# Mutating a nanobody against a bacterial Roadblock/LAMTOR2 domain-containing protein

Target sequence: MEEVLRKLDKEMGVTGSAIVSKDGLIIASALDQDEESIAGMAASVFQNASTTSGIMAIGTIGMITLEGDKGKAFMIDLPDAFLVVLTNSEVNLGRLRIEIRKAANQLRTQM

Starting nanobody (VHH) sequence: DVQLVESGGGLVQPGGSLRLSCAASESISSIRRLAWYRQGPGEQRELVAVINSYDDTNYADSVKGRFTISRDNAKNMVYLLMSNLRPEDTAVYYCNREPPGPWGQGTQVTVSS

Modelled complex:
Amino acid sequence: MEEVLRKLDKEMGVTGSAIVSKDGLIIASALDQDEESIAGMAASVFQNASTTSGIMAIGTIGMITLEGDKGKAFMIDLPDAFLVVLTNSEVNLGRLRIEIRKAANQLRTQM
Amino acid sequence: DVQLVESGGGLVQPGGSLRLSCAASESISSIRRLAWYRQGPGEQRELVAVINSYDDTNYADSVKGRFTISRDNAKNMVYLLMSNLRPEDTAVYYCNREPPGPWGQGTQVTVSS
Repeated sequence: MEEVLRKLDKEMGVTGSAIVSKDGLIIASALDQDEESIAGMAASVFQNASTTSGIMAIGTIGMITLEGDKGKAFMIDLPDAFLVVLTNSEVNLGRLRIEIRKAANQLRTQM
Repeated sequence: DVQLVESGGGLVQPGGSLRLSCAASESISSIRRLAWYRQGPGEQRELVAVINSYDDTNYADSVKGRFTISRDNAKNMVYLLMSNLRPEDTAVYYCNREPPGPWGQGTQVTVSS
């Protein structure tokens, strides 16, 4: 798991990443600050999105993207966990989506 | 917050070299990602180079092959070695963590024929 996070950390524009349990606990981390707060908030965002997607009839949530003026957050559904990826606002989204897909696929083979 | 002080800027001819230094007020060994940014006249600040705690590095496409970031945790220093400088590299250069904390004053690099 840490190997996957290190690969993400090499990408230009990626500022941090973590693997978080569905209960909001850190499983693995490449974050400097606020690890437990980020983990808890990511789990809460995913729970609320799952409720909303049921009402909207769009099915099971595979990924959530938050876009702010200073950066972006990506939360990817995994078995019993989430992959969280944090980026700056200038990240190359095309390249990033490829690297996130690779990371998620690799993590699914390890879980 | 760690305070970071940039130095080593100056006036240089195209094709020249400079080494920028960044002195930290606290130990940088606990700071996972450190970076150099630059801001040219009338431009937004842009990320130029990054180094993580494993000494993995990455660079903006515009400076790849010409700039080298390094860190010396024992001295609490971050460096940017700039080679083959171009007029387009003229900017105020800033050292910071990534994501950034408070900005220092930066150091001016001017590349002029």

All structures and binding outcomes here are computed predictions, and none comes from an assay. Residues are numbered sequentially along each chain, not by an antibody scheme.

The site on the target includes a helix carrying Arg6, Asp9 and Lys10, a loop through Met12 that leads to Thr15, and a second stretch around Ala30 and Asp32. It offers charged side chains, accessible backbone and some nonpolar surface. Each variant carries one nanobody mutation and is compared with its parent, the best design so far.

## p.Arg33Gly

In the binder's CDR1, Arg33 forms a salt bridge with target Asp9, hydrogen-bonds to the backbone of Asp9 and Val14, and rests against Asp9 and Thr15. The p.Arg33Gly change seems to hurt predicted binding badly, so the parent stays.

The variant cannot be placed reliably on the target. Glycine removes the whole side chain, which probably costs both the charge pairing and the hydrogen bonds.

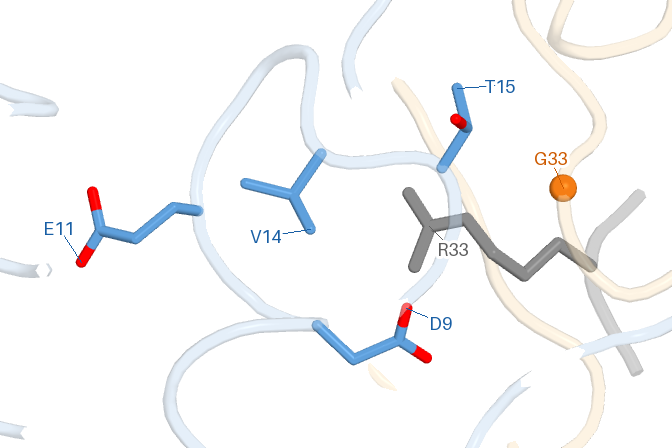
The p.Arg33Gly site, with the old side chain in gray, the new residue in orange, and target Asp9, Glu11, Val14 and Thr15 in blue. Here and below, any dashes link polar atoms that lie close in one sampled model; only those that persist from model to model count as bonds in the text.

## p.Val50Gln

Val50, in CDR2, only grazes target Met12. The p.Val50Gln mutation is predicted to leave affinity about the same and is not carried forward.

Glutamine lies against Met12 and hydrogen-bonds to the backbone of target Lys10 and Glu11. These bonds may only repay the cost of taking the amide out of water.

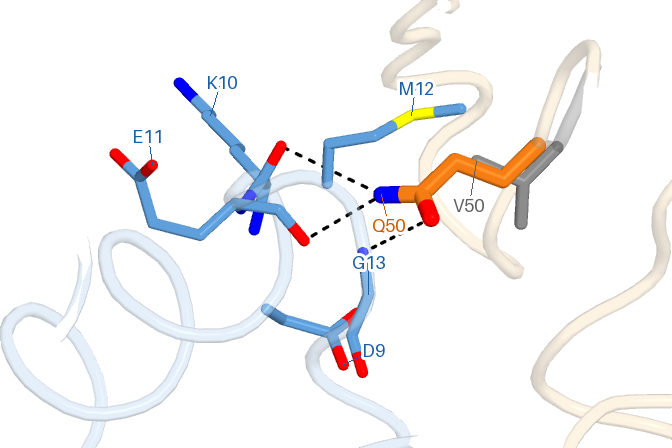
The p.Val50Gln site beside target Lys10, Glu11 and Met12.

## p.Arg32Ile

Arg32, in CDR1, forms salt bridges with target Asp9 and Asp32, hydrogen-bonds to the backbone of Thr15 and Ala30, and leans on Ala30. Compared with the parent, the p.Arg32Ile variant is predicted to bind far worse and is dropped.

Isoleucine contacts target Ala30 and Asp32 and keeps a hydrogen bond from its own backbone to Asp32. The salt bridges and side-chain hydrogen bonds vanish, and nonpolar contact apparently cannot replace them.

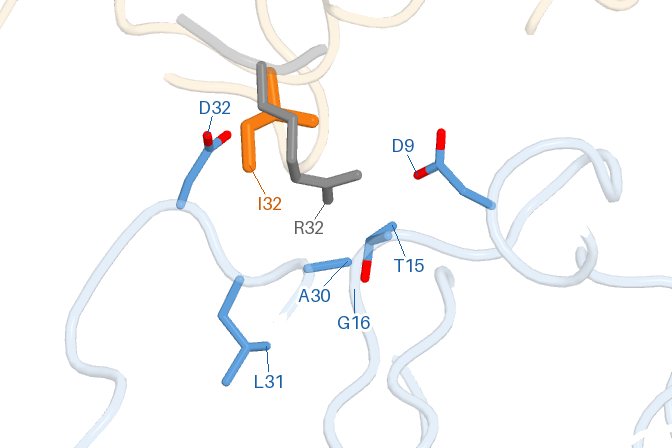
The p.Arg32Ile site with target Asp9, Thr15, Ala30 and Asp32.

## p.Pro99Val

Pro99, in CDR3, makes only faint contact with target Thr15. The p.Pro99Val change appears to weaken modelled binding severely, and proline stays.

No dependable bound arrangement emerges. So slight a contact does not explain the loss, but proline's ring may hold CDR3 in a useful shape.

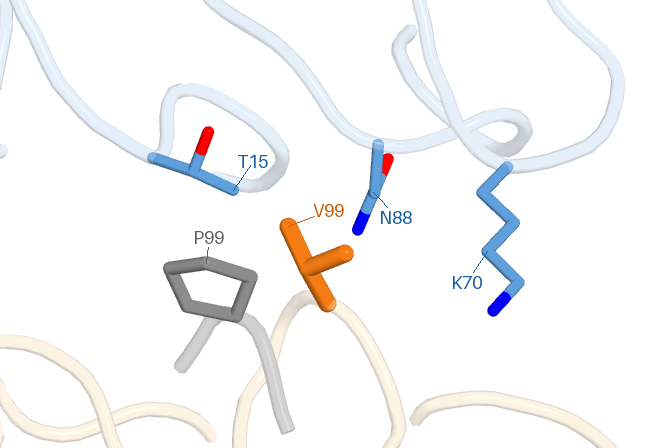
The p.Pro99Val site near target Thr15, Lys70 and Asn88.

## p.Arg97Tyr

Arg97, also in CDR3, brushes target Asp32 and Gln33. The p.Arg97Tyr mutation greatly compromises predicted affinity and is set aside.

How this variant would sit on the target is uncertain. Arginine's charge may complement the acidic surface even without close contact, which a neutral aromatic ring cannot do.

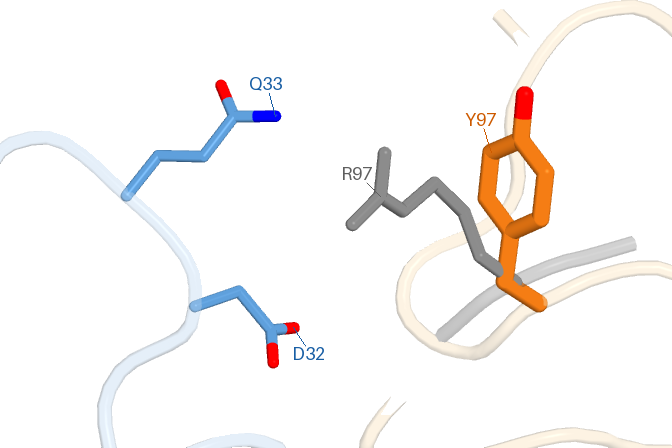
The p.Arg97Tyr site beside target Asp32 and Gln33.

## p.Arg32Val

The binder's Arg32 links target Asp9 and Asp32 while bonding to the nearby backbone. Against the parent, the computed binding of the p.Arg32Val variant is judged far worse, so arginine remains.

The complex is too uncertain to yield contacts. Like isoleucine, valine is branched and nonpolar, suggesting that this position needs reach and positive charge.

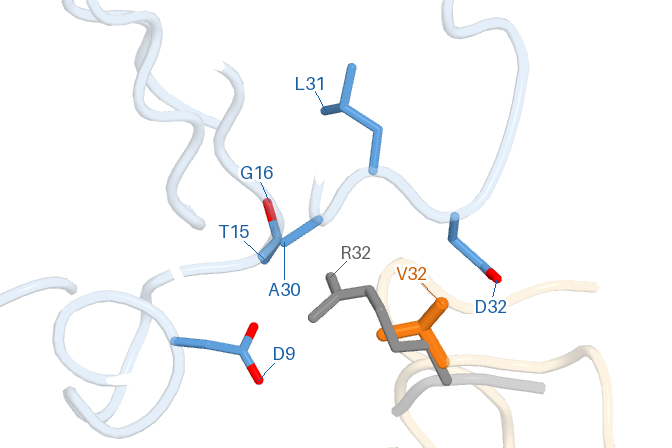
The p.Arg32Val site with target Asp9, Thr15, Ala30 and Asp32.

## p.Asp56Trp

Asp56, in CDR2, forms a salt bridge with target Arg6 and rests against Lys10. The p.Asp56Trp change seems to do great harm to predicted binding and is discarded.

The variant finds no reliable placement. Tryptophan removes a negative charge facing two basic residues, and its bulk may also be hard to accommodate.

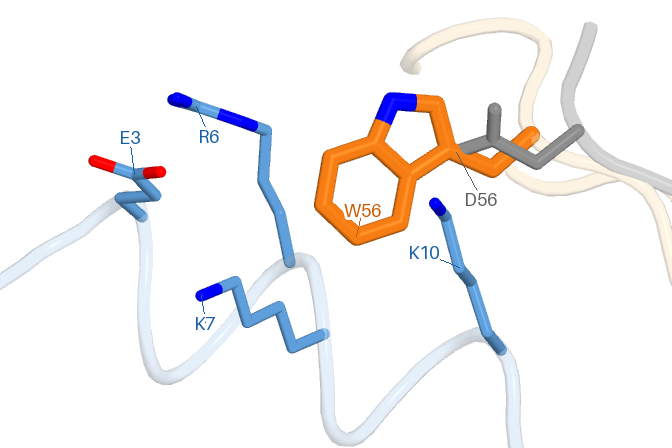
The p.Asp56Trp site facing target Glu3, Arg6, Lys7 and Lys10.

## p.Tyr59Val

Tyr59, at the end of CDR2, has only marginal contact with target Met12. The p.Tyr59Val mutation boosts predicted affinity, and this variant becomes the parent.

Valine touches Met12 just as lightly, so the contacts do not explain the gain. A small, beta-branched residue may better suit the nanobody's local backbone.

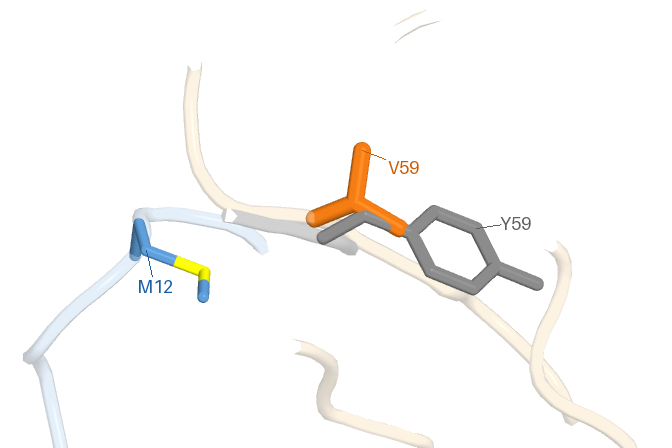
The p.Tyr59Val site near target Met12.

## p.Arg33Glu

The binder's Arg33 pairs with target Asp9 and bonds to the backbone of Asp9 and Val14. Set against the new parent, the p.Arg33Glu variant is expected to bind far worse and is dropped.

There is no trustworthy model of its interface. Glutamate would probably repel Asp9, and it cannot donate hydrogen bonds to backbone carbonyls.

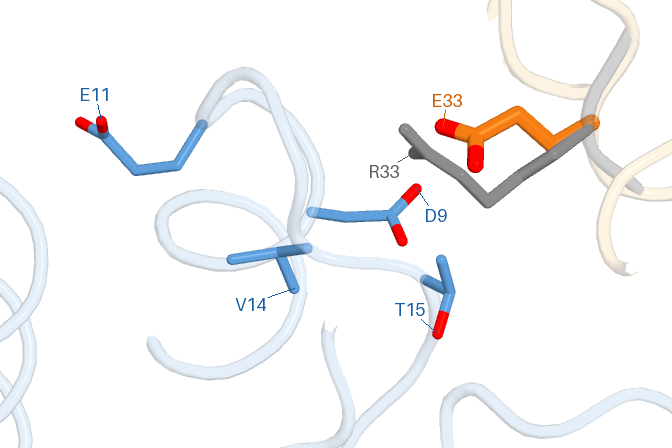
The p.Arg33Glu variant laid onto the earlier design's pose, with target Asp9, Glu11, Val14 and Thr15.

## p.Arg33Tyr

Besides its polar bonds, Arg33 in CDR1 lies along target Asp9 and Thr15. The p.Arg33Tyr change seems to cut predicted binding sharply, leaving the parent in place.

Again the bound position is unresolved. With glycine, glutamate and tyrosine all faring poorly, the likely requirement is arginine's combination of positive charge and several hydrogen-bond donors, which bulk alone does not supply.

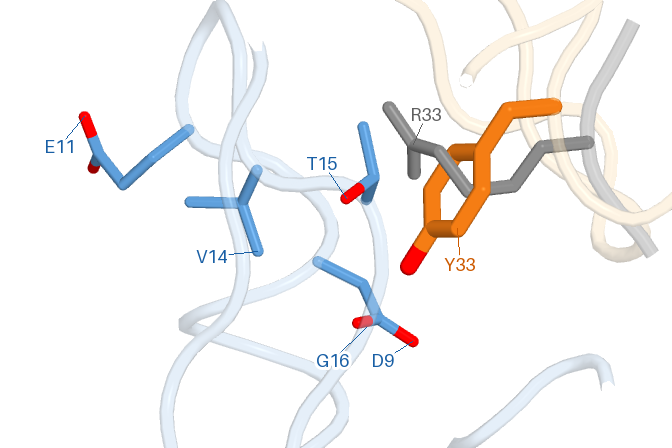
The p.Arg33Tyr site with target Asp9, Val14 and Thr15.

## p.Glu98Leu

Glu98, in CDR3, sits against target Thr15. The p.Glu98Leu mutation leaves computed affinity roughly unchanged, and the parent is retained.

Leucine keeps that contact while CDR1 rearranges. Binder Arg32 loses its salt bridge to target Asp9 and bonds to the backbone of Leu31, while binder Arg33 takes over its bonds to the Thr15 and Ala30 backbone. These gains and losses may cancel.

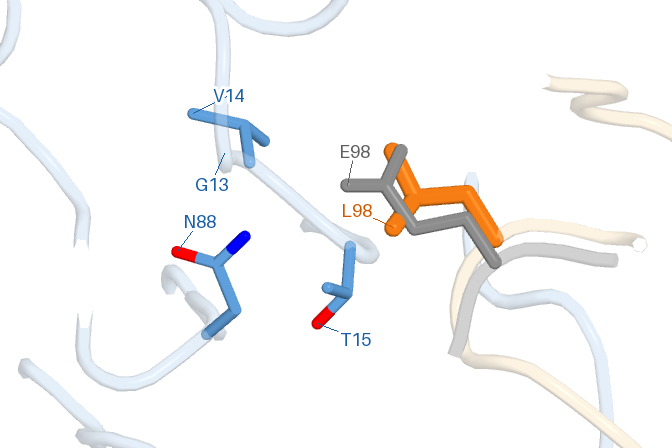
The p.Glu98Leu site with target Gly13, Val14, Thr15 and Asn88.

## p.Val59Leu

The parent's Val59, in CDR2, scarcely reaches target Met12. In comparison with that parent, the p.Val59Leu variant has weaker predicted binding, so valine stays.

Leucine makes the same faint contact, which leaves the difference unexplained. Valine's advantage over both leucine and tyrosine fits a local preference for a compact, beta-branched residue.

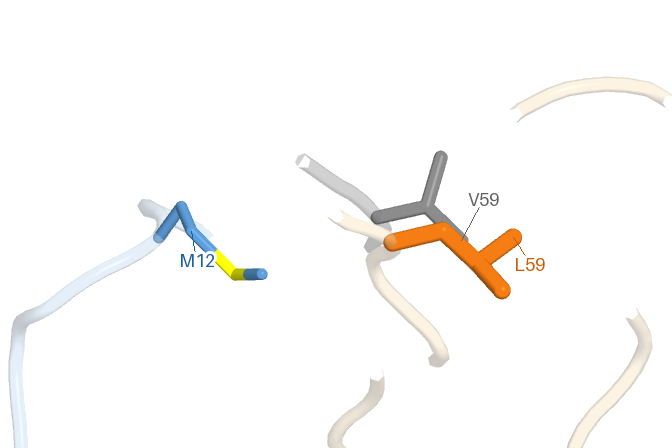
The p.Val59Leu site near target Met12.

## p.Tyr54Trp

Tyr54, in CDR2, lies against Arg6 on the target helix. The p.Tyr54Trp change seems to help predicted binding, and it joins Val59 in a new parent.

Tryptophan keeps the Arg6 contact and extends to target Glu2, Asp9 and Ala30. The larger ring probably helps by covering more surface, spanning the helix and the neighboring strand.

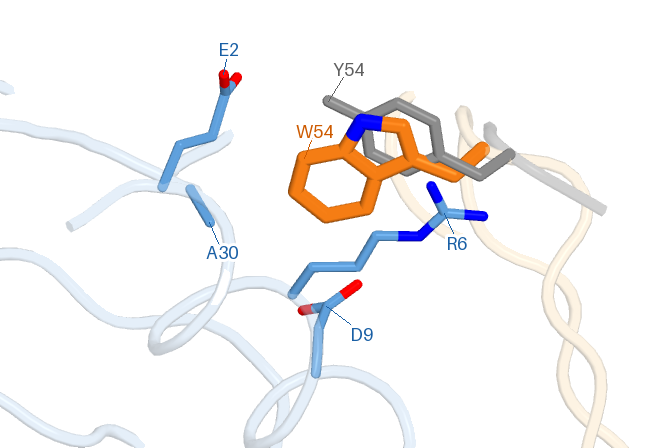
The p.Tyr54Trp site with target Glu2, Arg6, Asp9 and Ala30.

## p.Asp56Ser

The binder's Asp56 pairs with target Arg6 and contacts Lys10. The p.Asp56Ser mutation severely compromises expected affinity and is not kept.

Serine still touches Lys10, and binder Arg33 gains contact with target Asp9, but the Arg6 salt bridge is gone. Since small serine and large tryptophan both fare badly, lost charge is a likelier cause than size.

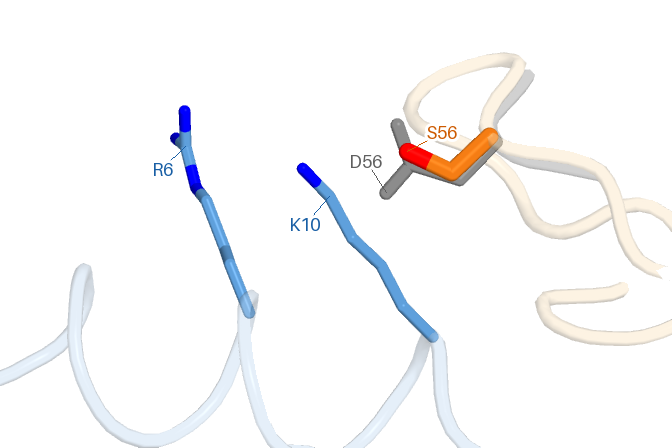
The p.Asp56Ser site facing target Arg6 and Lys10.

## p.Val50Gln with Trp54 and Val59

In this parent, Val50 of CDR2 still only skims target Met12. The p.Val50Gln variant is judged about equivalent in modelled binding, so valine remains.

Glutamine rests on Met12 and hydrogen-bonds to the backbone of target Glu11. As before, the added contacts bring no clear benefit, perhaps because they replace equally good bonds to water.

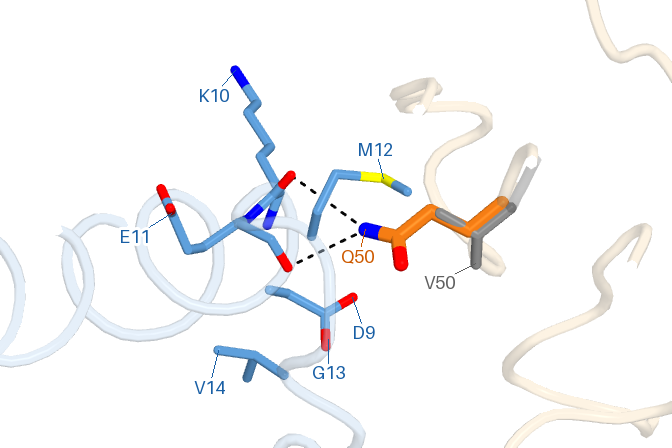
The p.Val50Gln site alongside target Lys10, Glu11 and Met12.

## p.Pro99Ile

Pro99 of CDR3 now sits directly against target Thr15. The p.Pro99Ile change appears to damage predicted binding heavily and is discarded.

Isoleucine keeps the Thr15 contact, while binder Arg33 and Val50 gain contact with target Asp9 and Met12, respectively. None of this accounts for the loss. Together with the valine result, it suggests that proline's backbone constraint matters.

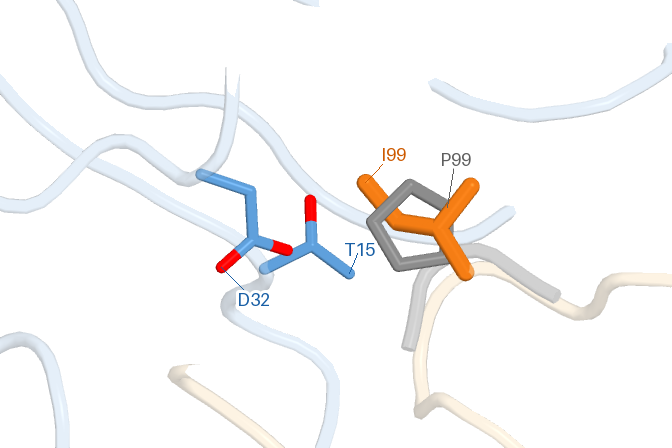
The p.Pro99Ile site with target Thr15 and Asp32.

## p.Glu98Leu with Trp54 and Val59

Glu98 of CDR3 still rests on target Thr15. Here the p.Glu98Leu mutation boosts predicted affinity and is carried forward.

Leucine keeps the contact, and CDR1 shifts again. Binder Arg32 gives up target Asp9 and the Thr15 backbone for the backbone of Ser29 and Leu31. Binder Arg33 trades a hydrogen bond to the Asp9 backbone for one to the Thr15 backbone.

Removing a negative charge near an acidic surface may help, but that alone cannot explain why the same mutation is neutral earlier. The two parents differ only at position 54, so the benefit seems to depend on Trp54.

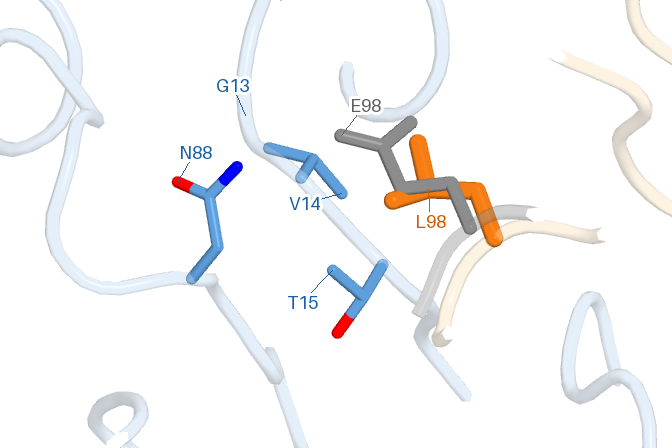
The p.Glu98Leu site beside target Gly13, Val14, Thr15 and Asn88.

## The resulting design

The best design combines p.Tyr54Trp, p.Tyr59Val and p.Glu98Leu. It is predicted to bind far better than the starting nanobody, and its interface is modelled with confidence.

Final sequence: DVQLVESGGGLVQPGGSLRLSCAASESISSIRRLAWYRQGPGEQRELVAVINSWDDTNVADSVKGRFTISRDNAKNMVYLLMSNLRPEDTAVYYCNRLPPGPWGQGTQVTVSS

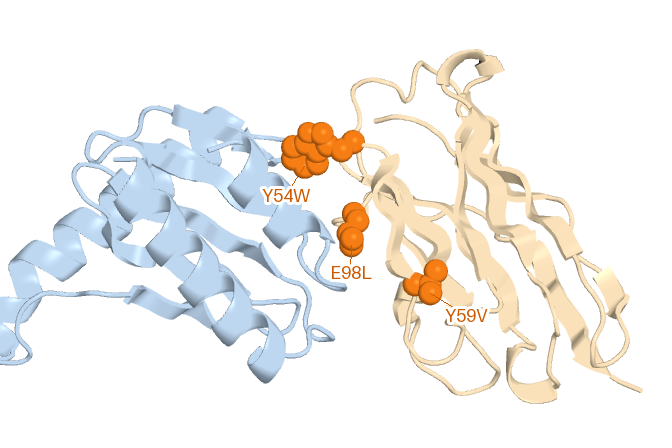
The whole final complex, with the target in pale blue, the binder in pale orange, and the side chains of Trp54, Val59 and Leu98 as orange spheres.

## What this target wants from a binder

The predictions favor a core of complementary charges. In the final model, binder Arg32 pairs with target Glu35 and binder Arg33 with target Asp9, and both hydrogen-bond to the target backbone. Binder Arg97 pairs with target Asp32, and binder Asp56 with target Arg6. Every replacement tried at these four positions is strongly disfavored.

Around that core, the predictions favor a broad aromatic ring at binder position 54, compact valine at 59 and proline at 99. Once Trp54 is present, leucine is preferred at 98, against target Thr15. Binder Leu47, Val50 and Asn58 surround target Met12, and binder Asn52 bonds to target Asp9. Of these four, only position 50 is varied, and glutamine there offers no clear gain.

The changes to avoid are those that neutralize or reverse the core charges, replace Pro99 with a branched nonpolar residue, or put a larger side chain at 59.